# Swaps in an antibody Fv against a bacterial cation transport regulator

The target was a bacterial cation transport regulator.

Target sequence: MPYDSRDDIPDSARKVLPPHARTIYKEAFNSAWDEYDKPGDRRGDSSREETGHAVAWKAVEAKYKKGDDGNWHPKS

Starting Fv, numbered sequentially along VH and along VL: VH: EVQLVQSGAEVKKPGSSVKVSCKASGYNTDDLHISWVRQAPGQGLEWMGEIIAVLDIIYYAQKFQGRVTITADESTSTAYMELSSLRSEDTAVYYCARRVYIGGRAFLYWGQGTLVTVSS VL: NFMLTQPHSVSESPGKTVTISCTRSSGSVSNYYFQWYQQRPGSAPTTVIYRDTDRQSGVPDRFSGSIDSSSNSASLTISGLKTEDEADYYCQSYDKSIKVSVFGGGTKLTVL

Predicted complex (target, then binder):
Amino acid sequence: MPYDSRDDIPDSARKVLPPHARTIYKEAFNSAWDEYDKPGDRRGDSSREETGHAVAWKAVEAKYKKGDDGNWHPKS
Amino acid sequence: EVQLVQSGAEVKKPGSSVKVSCKASGYNTDDLHISWVRQAPGQGLEWMGEIIAVLDIIYYAQKFQGRVTITADESTSTAYMELSSLRSEDTAVYYCARRVYIGGRAFLYWGQGTLVTVSS
Amino acid sequence: NFMLTQPHSVSESPGKTVTISCTRSSGSVSNYYFQWYQQRPGSAPTTVIYRDTDRQSGVPDRFSGSIDSSSNSASLTISGLKTEDEADYYCQSYDKSIKVSVFGGGTKLTVL
């Protein structure tokens, strides 16, 4: 399901991503989630949600990298 | 409360360019997802394009591709629309609007509009 | 690629009910959200209805939205018409295949 705020994204992302990377995650997920259909009876489609999270992480990885501490940092 | 504040009215000559700004303030402004919509006198609303600033994604309506450039400055929460090679038929009010994904891709917040008059 | 067709104008008396239609040229209305915007003369548009039926904050409940699969249309219904409802009304939907927003041509509501 779409996220309203960068603070509403899953705990596994929110806890390791700095604020700007959380915004990237949220926008990429929301864009992928609502690409084709109304959210009517399809809200529970696990394939759609998995795809959304994969897209969101790809968007984050375009600008950020995971550090040795497990937290994400801008690419230099 | 979300607010979108646009730059002031402009009078331009044919063949010149105009750049209109749209500053977002209020809740969730880290997320610059801004569309540009224009309205010629006595005419309807016409979507021109949009930017999703944080993703570096920009979409343009086919009619304006090649003449419109949409940019953003995330550090100031400001989006810009530049229209080049202006003609008299480009006389219009130019609106920015914030698209809200959770609202079914609705434009829930609108700027006050910027009148651009193109006259010789 | 689709178009949204609205009547050019509608008129009705205060206290009555008016319905403004928005017909989608292709693709089912059941698969796409519709929005409605009100624009008074000299003012920016404001959102009235989003997601087919949801009212924006501050919009009176006499404004309602609906969809009809048989006519492939969305509708804005205004009951208990007031003179302040006199405005232009635009429907809008999103064409996800080419990533563009599509507006209807607008309907001028006159309250006599």

All structures and binding outcomes here were predicted by computation, and none was measured in an assay.

## Loops facing target Arg6 and Asp34 to Lys38

Trial 1 made the swap VH R105K in CDR-H3. The arginine had rested against target Asp34, forming a salt bridge with it and a hydrogen bond to its backbone. Computed binding stayed about level, so the starting Fv remained the working design. The lysine found no lasting partner, and contacts from VH Asn28 to target Asp4 and VH Ile102 to target Pro2 disappeared. The arginine's hold on the target appeared dispensable.

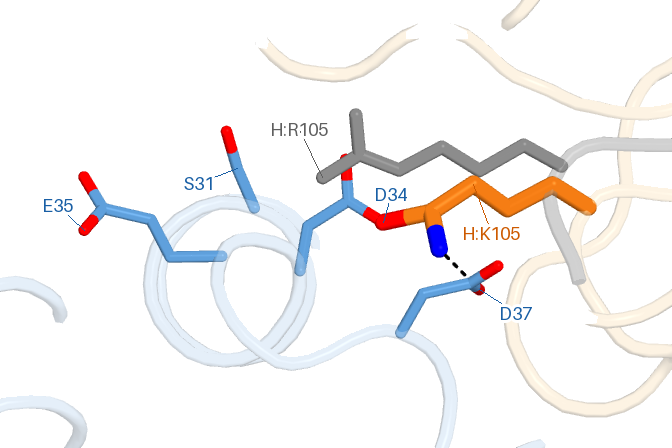
VH R105K near target Asp34 and Glu35, with the old side chain gray, the new one orange and target residues blue. These views use one predicted model apiece and draw its polar contacts as dashes; only those that persist from model to model count as bonds in the text.

Trial 2 tested VH D30H in CDR-H1, where the aspartate had lain against target Arg6 in a salt bridge and hydrogen-bonded to target Thr23. The swap was expected to leave affinity much the same and was not kept. Histidine gave up the salt bridge and the threonine contact but still packed against target Arg6 and hydrogen-bonded to it, which may have compensated.

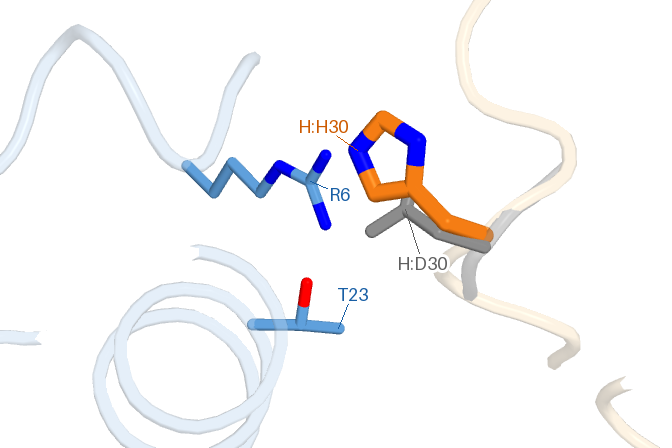
VH D30H beside target Arg6 and Thr23.

Trial 3 combined VH D30S, VH Y101L, VL N31Y and VL K96Y. VH Asp30 had held target Arg6 and Thr23, and VH Tyr101 had covered target Pro2, Asn30, Ser31 and Asp34. VL Asn31 had grazed target Asp37 and Lys38, while VL Lys96 had leaned on target Glu35. Computed binding went down, and the set was dropped.

VH Ser30 only brushed target Thr23, VH Leu101 retained just target Asn30, and VH Ile52 left target Glu27. VL Tyr31 and VL Tyr96 met target Gly40 and Glu35, respectively. Thinner VH contact was a plausible cause, though no single swap could be blamed.

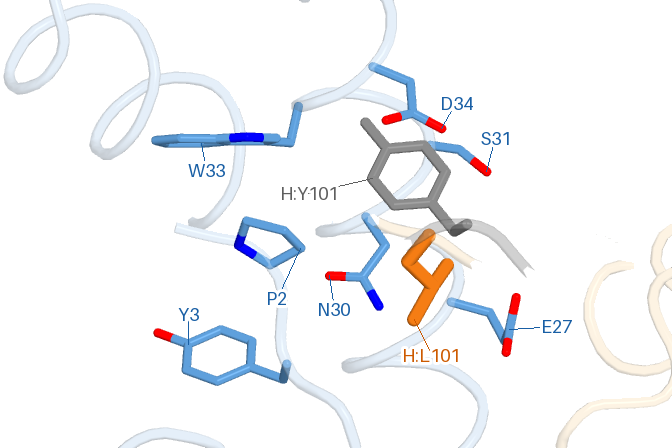
VH Y101L among target Pro2, Asn30, Ser31 and Asp34.

Trial 4 brought together VH D30G, VH D56Y, VL D52K and VL K96R. The aspartates had formed salt bridges with target Arg6, Lys63 and Lys38, in that order, and the lysine had touched target Glu35. These swaps were expected to reduce affinity and were discarded. The variant could not be placed reliably on the target, so its contacts were unknown. Removing several charge pairs at once, while putting a positive charge near target Lys38, may have been too disruptive.

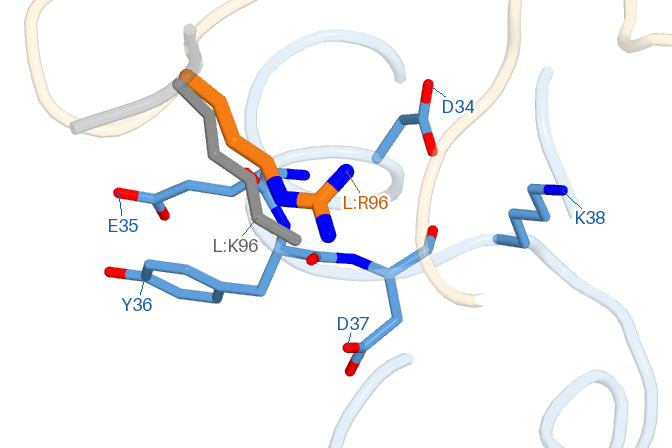
VL K96R near target Glu35 and Asp37, with the variant laid onto the earlier design's pose.

## CDR3 positions at the margin of the interface

Trial 5 introduced VL Y94N in CDR-L3, replacing a tyrosine that had no stable contact with the target. Computed binding went up, and this variant became the working design. The asparagine made no stable contact either. Elsewhere, VH Asp31 settled against target Thr23 and VH Tyr101 moved off target Ser31. An indirect effect on loop shape was possible, but the contacts did not explain the gain.

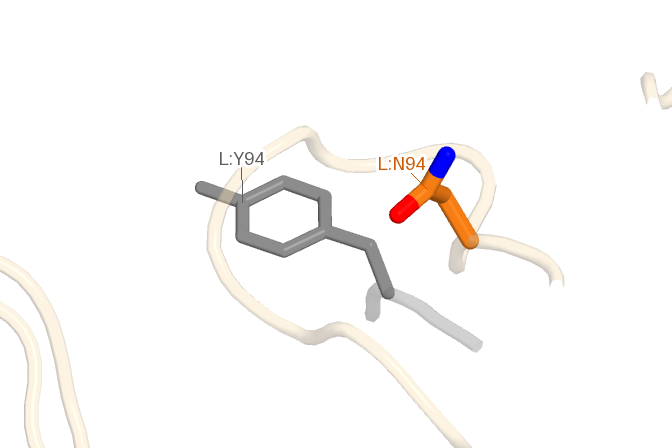
VL Y94N, with no target residue close enough to be drawn.

Trial 6 made VH A106L in CDR-H3, at an alanine with no consistent target partner. The swap was expected to enhance affinity and was carried forward. Leucine only skimmed target Asp34, but the Fv shifted its pose. VH Arg99 gained a salt bridge and VH Tyr101 a hydrogen bond to target Asp34. The backbone of VH Gly103 bonded to target Asp4, which VH Ile102 no longer lay against. The bulkier side chain probably helped by repositioning its neighbors.

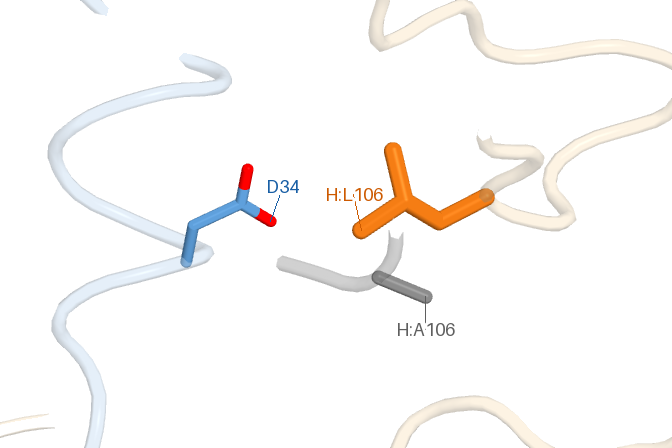
VH A106L near target Asp34, with the old binder laid onto the new pose.

## Small side chains in CDR-L1, CDR-H3 and CDR-H2

Trial 7 tried VL S30G, removing a serine that had made glancing contact with target Lys38. There was little change in computed binding, and the serine stayed. The glycine formed a backbone-to-backbone hydrogen bond with target Gly40, a gain that its extra flexibility may have offset.

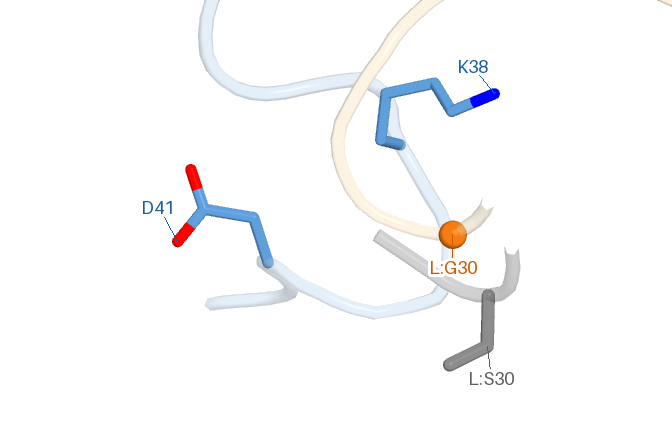
VL S30G beside target Lys38 and Asp41.

Trial 8 made VH G103R, at the glycine whose backbone had hydrogen-bonded to target Asp4. Computed binding fell, so the working design kept glycine. Arginine preserved the backbone bond but added no salt bridge, despite the nearby acid. The unchanged contacts offered no explanation for the decline.

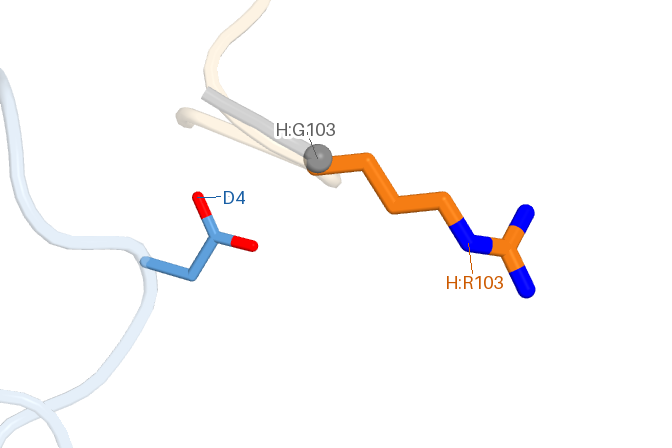
VH G103R next to target Asp4.

Trial 9 tested VH V54L in CDR-H2. The valine had nestled among target His20, Thr23, Ile24 and Glu27 on a helix, with its backbone bonded to target Lys63. The swap was expected to reduce affinity sharply and was rejected.

Leucine kept the backbone bond but packed only against target Thr23 and Ile24. Hydrogen bonds from VH Asp30 to target Thr23 and from framework VH Glu74 to target His20 broke, and VH Leu55 lost target Ile24. The longer side chain probably fitted this helix surface poorly and displaced the residues around it.

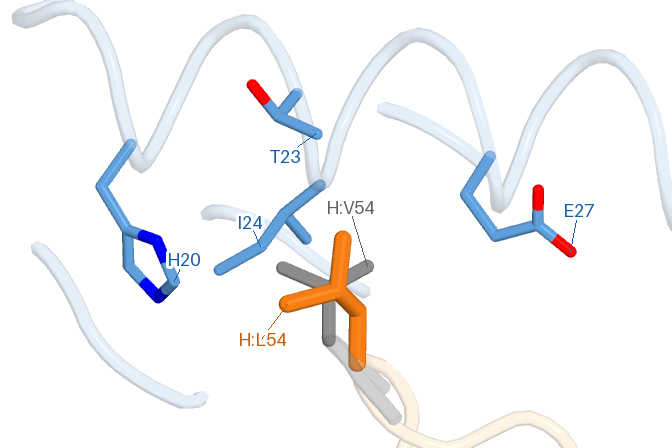
VH V54L against target His20, Thr23, Ile24 and Glu27.

## The target's N-terminus and the region around its Lys38

Trial 10 combined VH H33N, VH Y101R, VH G104H and VL V29Y. VH His33 had hydrogen-bonded to target Glu27, and VH Tyr101 had lain on target Pro2 and Asn30 while bonding to target Asp34. The backbones of VH Gly104 and VL Val29 had bonded to target Asp4 and Lys38, respectively. Computed binding rose, and all four swaps entered the working design.

VH Asn33 kept the bond to target Glu27. VH Arg101 preserved the tyrosine's packing and formed a salt bridge with target Asp34, while VH Arg99 lost its own. VH His104 retained the backbone bond, packed against target Met1, and added hydrogen bonds to target Asp4 and the backbone of target Pro2. VL Tyr29 kept its backbone bond to target Lys38 and now also rested on that residue. Packing from VH Asp31 to target Thr23 and VH Ile52 to target Glu27 was lost. Fuller coverage of the target's loops could have outweighed the losses, but the credit belonged to the set as a whole.

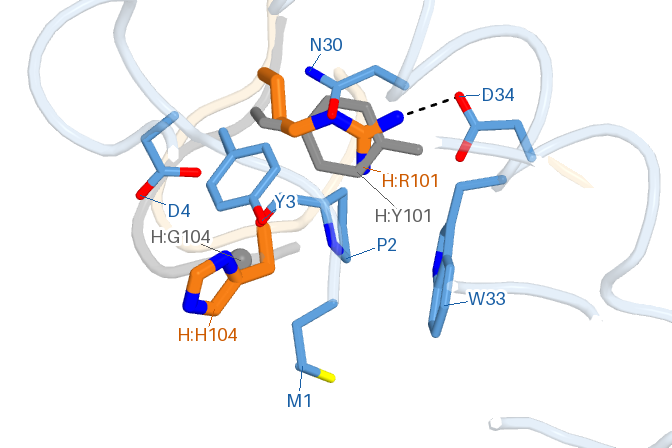
VH Y101R and VH G104H with target Met1, Pro2, Asp4, Asn30 and Asp34.

Trial 11 made VL D52S in CDR-L2, at the aspartate paired with target Lys38. No real change in affinity was expected, and the swap was set aside. Serine had no lasting target contact, and the backbone bonds from VL Tyr29 and VL Tyr32 to target Lys38 vanished. However, VL Tyr33 gained a bond to the backbone of target Asp37 and packing against target Pro39, which perhaps balanced the account.

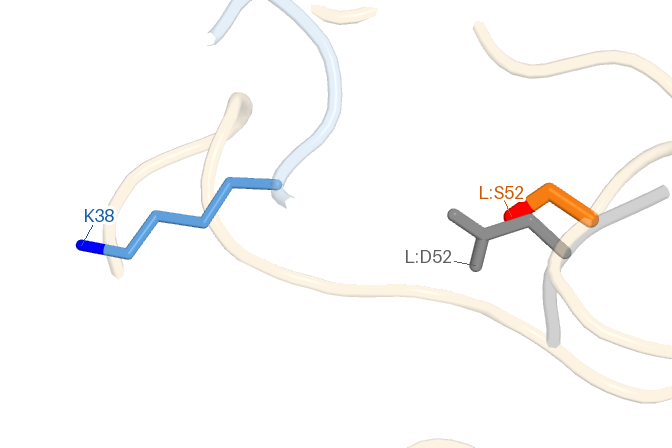
VL D52S near target Lys38.

Trial 12 introduced VH Y27R in CDR-H1, where the tyrosine had only just reached target Asp4. Computed binding went down, and tyrosine was retained. The arginine did not engage the target steadily. VH Arg99 gained a salt bridge to target Glu27, but VH Asp30 stopped packing against target Arg6, as did VH Asp31 against target Glu27. The aromatic ring may have supported the shape of CDR-H1.

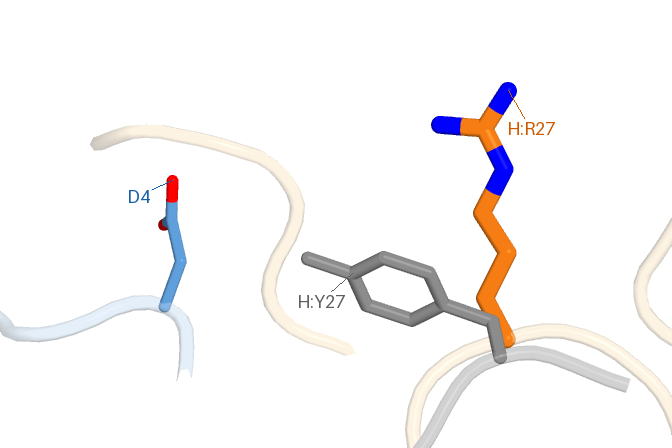
VH Y27R near target Asp4.

Trial 13 tested VH G103V, again replacing the glycine bonded through its backbone to target Asp4. Computed binding held roughly steady, and the working design did not change. Valine made the same bond. The position evidently could accept a side chain, so the earlier arginine penalty may have reflected length or charge, although the surrounding loop had changed since then.

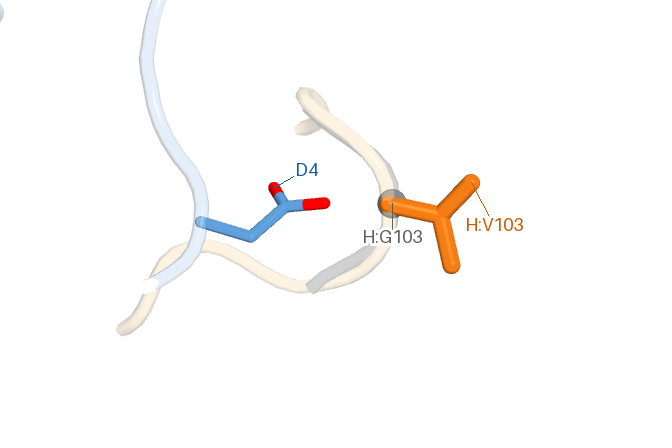
VH G103V beside target Asp4.

Trial 14 made VL R51H in CDR-L2. The arginine had formed a salt bridge with target Asp37 and a hydrogen bond to the backbone of target Asp34. Expected affinity was about the same, and the swap was not adopted. Histidine kept neither interaction. Exposed polar contacts often gain little over contact with water, which might explain the tolerance.

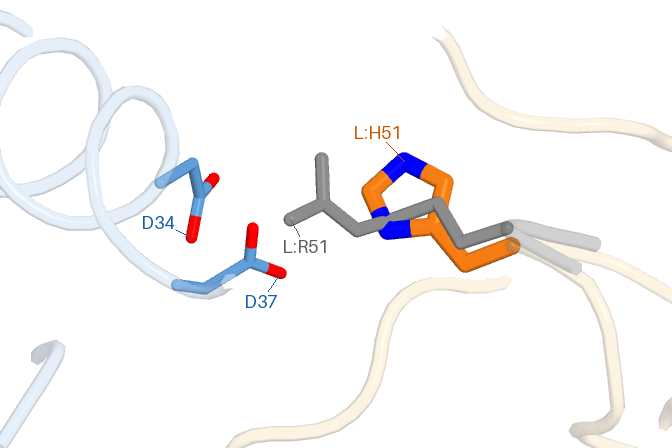
VL R51H with target Asp34 and Asp37.

## The target's helix face and flanking loops

Trial 15 tried VH D30N at the aspartate that engaged target Arg6 and Thr23. Computed binding hardly moved, so aspartate stayed. Asparagine still lay against target Arg6, without the salt bridge or the bond to target Thr23. Together with the histidine result, this suggested that the negative charge was not essential here.

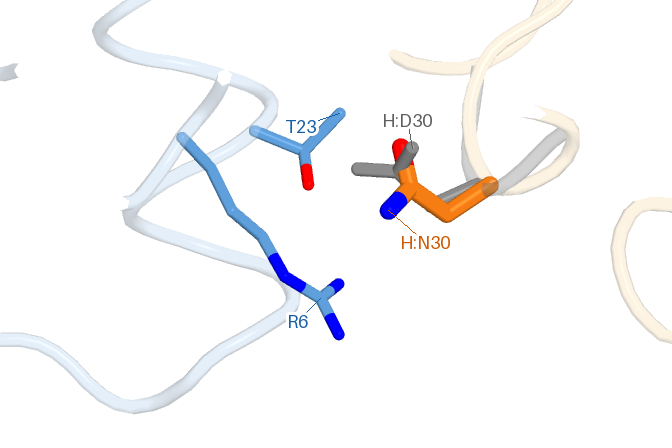
VH D30N with target Arg6 and Thr23.

Trial 16 repeated VH V54L on the updated working design, where valine still sat among target His20, Thr23, Ile24 and Glu27. Computed binding dropped steeply, and valine was kept. Leucine missed target His20, though it touched the others and bonded through its backbone to target Lys63. VH His104 and VH Leu106 gained packing against target Pro2 and Asp34, respectively, but VH Asn28 lost its bond to target Asp4 and VH Asp30 lost its hold on target Arg6. In both backgrounds, a poor fit on the helix seemed to disturb CDR-H1.

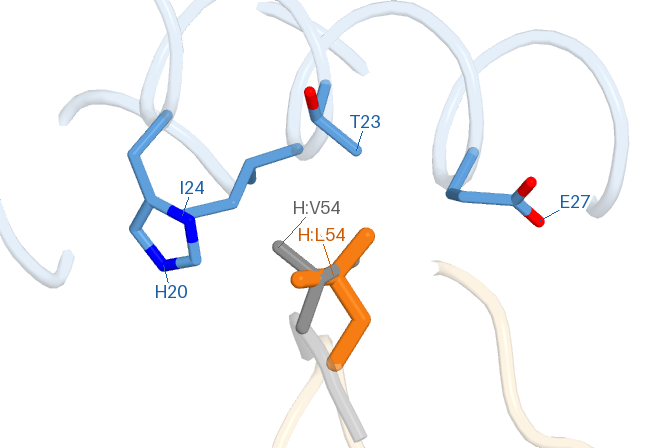
VH V54L among target His20, Thr23, Ile24 and Glu27.

Trial 17 combined VH N33Y, V54T, R101Y and G103R. VH Asn33 had bonded to target Glu27, and VH Val54 had covered the helix patch from target His20 to Glu27. VH Arg101 had engaged target Pro2, Asn30 and Asp34, and the VH Gly103 backbone had bonded to target Asp4. The combination was expected to reduce affinity greatly and was dropped.

VH Tyr33 merely grazed target Glu27 and Ser31, and VH Thr54 packed only against target Thr23. VH Tyr101 kept its packing but lacked the salt bridge to target Asp34, which paired instead with VH Arg99 and VL Arg51. VH Arg103 kept the backbone bond. A polar threonine on the helix patch and the previously unfavorable VH Arg103 were both suspects, but this trial could not separate the swaps.

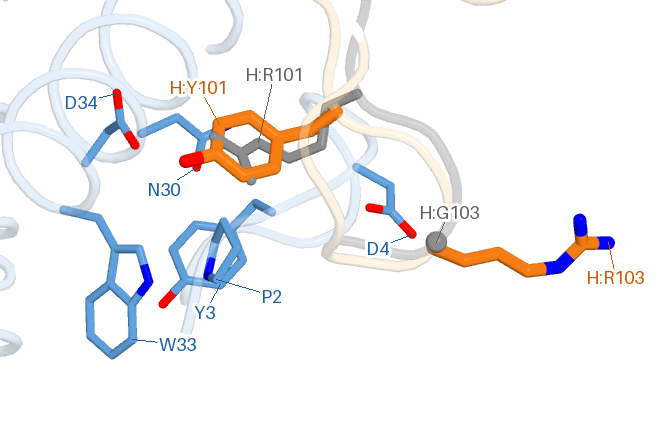
VH R101Y and VH G103R with target Pro2, Asp4, Asn30 and Asp34.

Trial 18 made VL Y29F in CDR-L1, where tyrosine had rested on target Lys38 and bonded to it through the backbone. Computed binding was essentially unchanged, and tyrosine remained. Phenylalanine reproduced both interactions, suggesting that the hydroxyl contributed little.

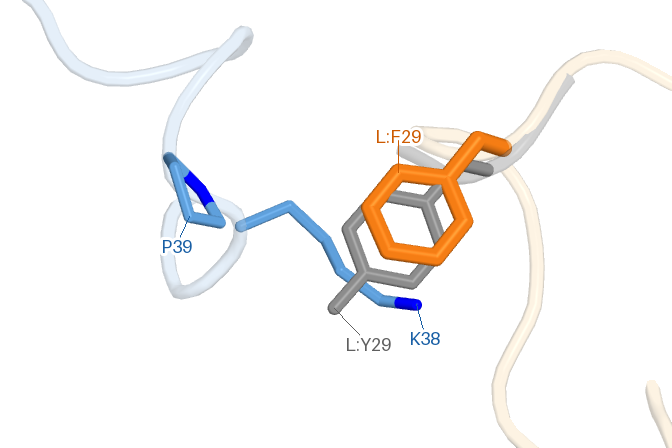
VL Y29F beside target Lys38 and Pro39.

## The whole interface

The best design overall was the working design from trial 10. It carried VH H33N, Y101R, G104H and A106L, together with VL V29Y and Y94N. Its computed binding was far above that of the starting Fv, and its interface was predicted with confidence.

Final sequences: VH: EVQLVQSGAEVKKPGSSVKVSCKASGYNTDDLNISWVRQAPGQGLEWMGEIIAVLDIIYYAQKFQGRVTITADESTSTAYMELSSLRSEDTAVYYCARRVRIGHRLFLYWGQGTLVTVSS VL: NFMLTQPHSVSESPGKTVTISCTRSSGSYSNYYFQWYQQRPGSAPTTVIYRDTDRQSGVPDRFSGSIDSSSNSASLTISGLKTEDEADYYCQSNDKSIKVSVFGGGTKLTVL

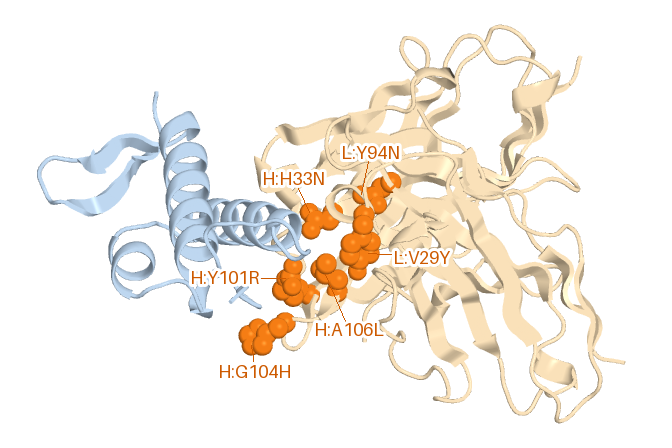
The whole final complex, with the target pale blue, the binder pale orange and side chains that differ from the start as orange spheres.

The predictions favored a compact, nonpolar valine at VH 54 against target His20, Thr23, Ile24 and Glu27. Around it, VH Leu55 packed on the same helix, while VH Glu74 and VH Asn33 supplied hydrogen bonds. In CDR-H3, they favored VH Arg101 spanning target Pro2, Asn30 and Asp34, and VH His104 offering a hydrogen-bonding ring to the target's N-terminus. These two arrived in a set with VH Asn33 and an aromatic ring at VL 29 against target Lys38, so their separate worth remained unknown. VH Leu106 and VL Asn94 each enhanced predicted affinity with little or no direct contact.

Salt bridges from VH Asp30, VH Arg105, VL Arg51 and VL Asp52 could each be given up at little predicted cost, although a set that removed several acidic side chains and reversed a charge fared worse. The predictions argued most strongly against lengthening VH 54 to leucine. They also disfavored arginine at VH 27 or VH 103, where proximity to target Asp4 produced no salt bridge. Overall, they favored a close fit on the helix and broad contact with the neighboring loops over any single peripheral charge pair that was tested.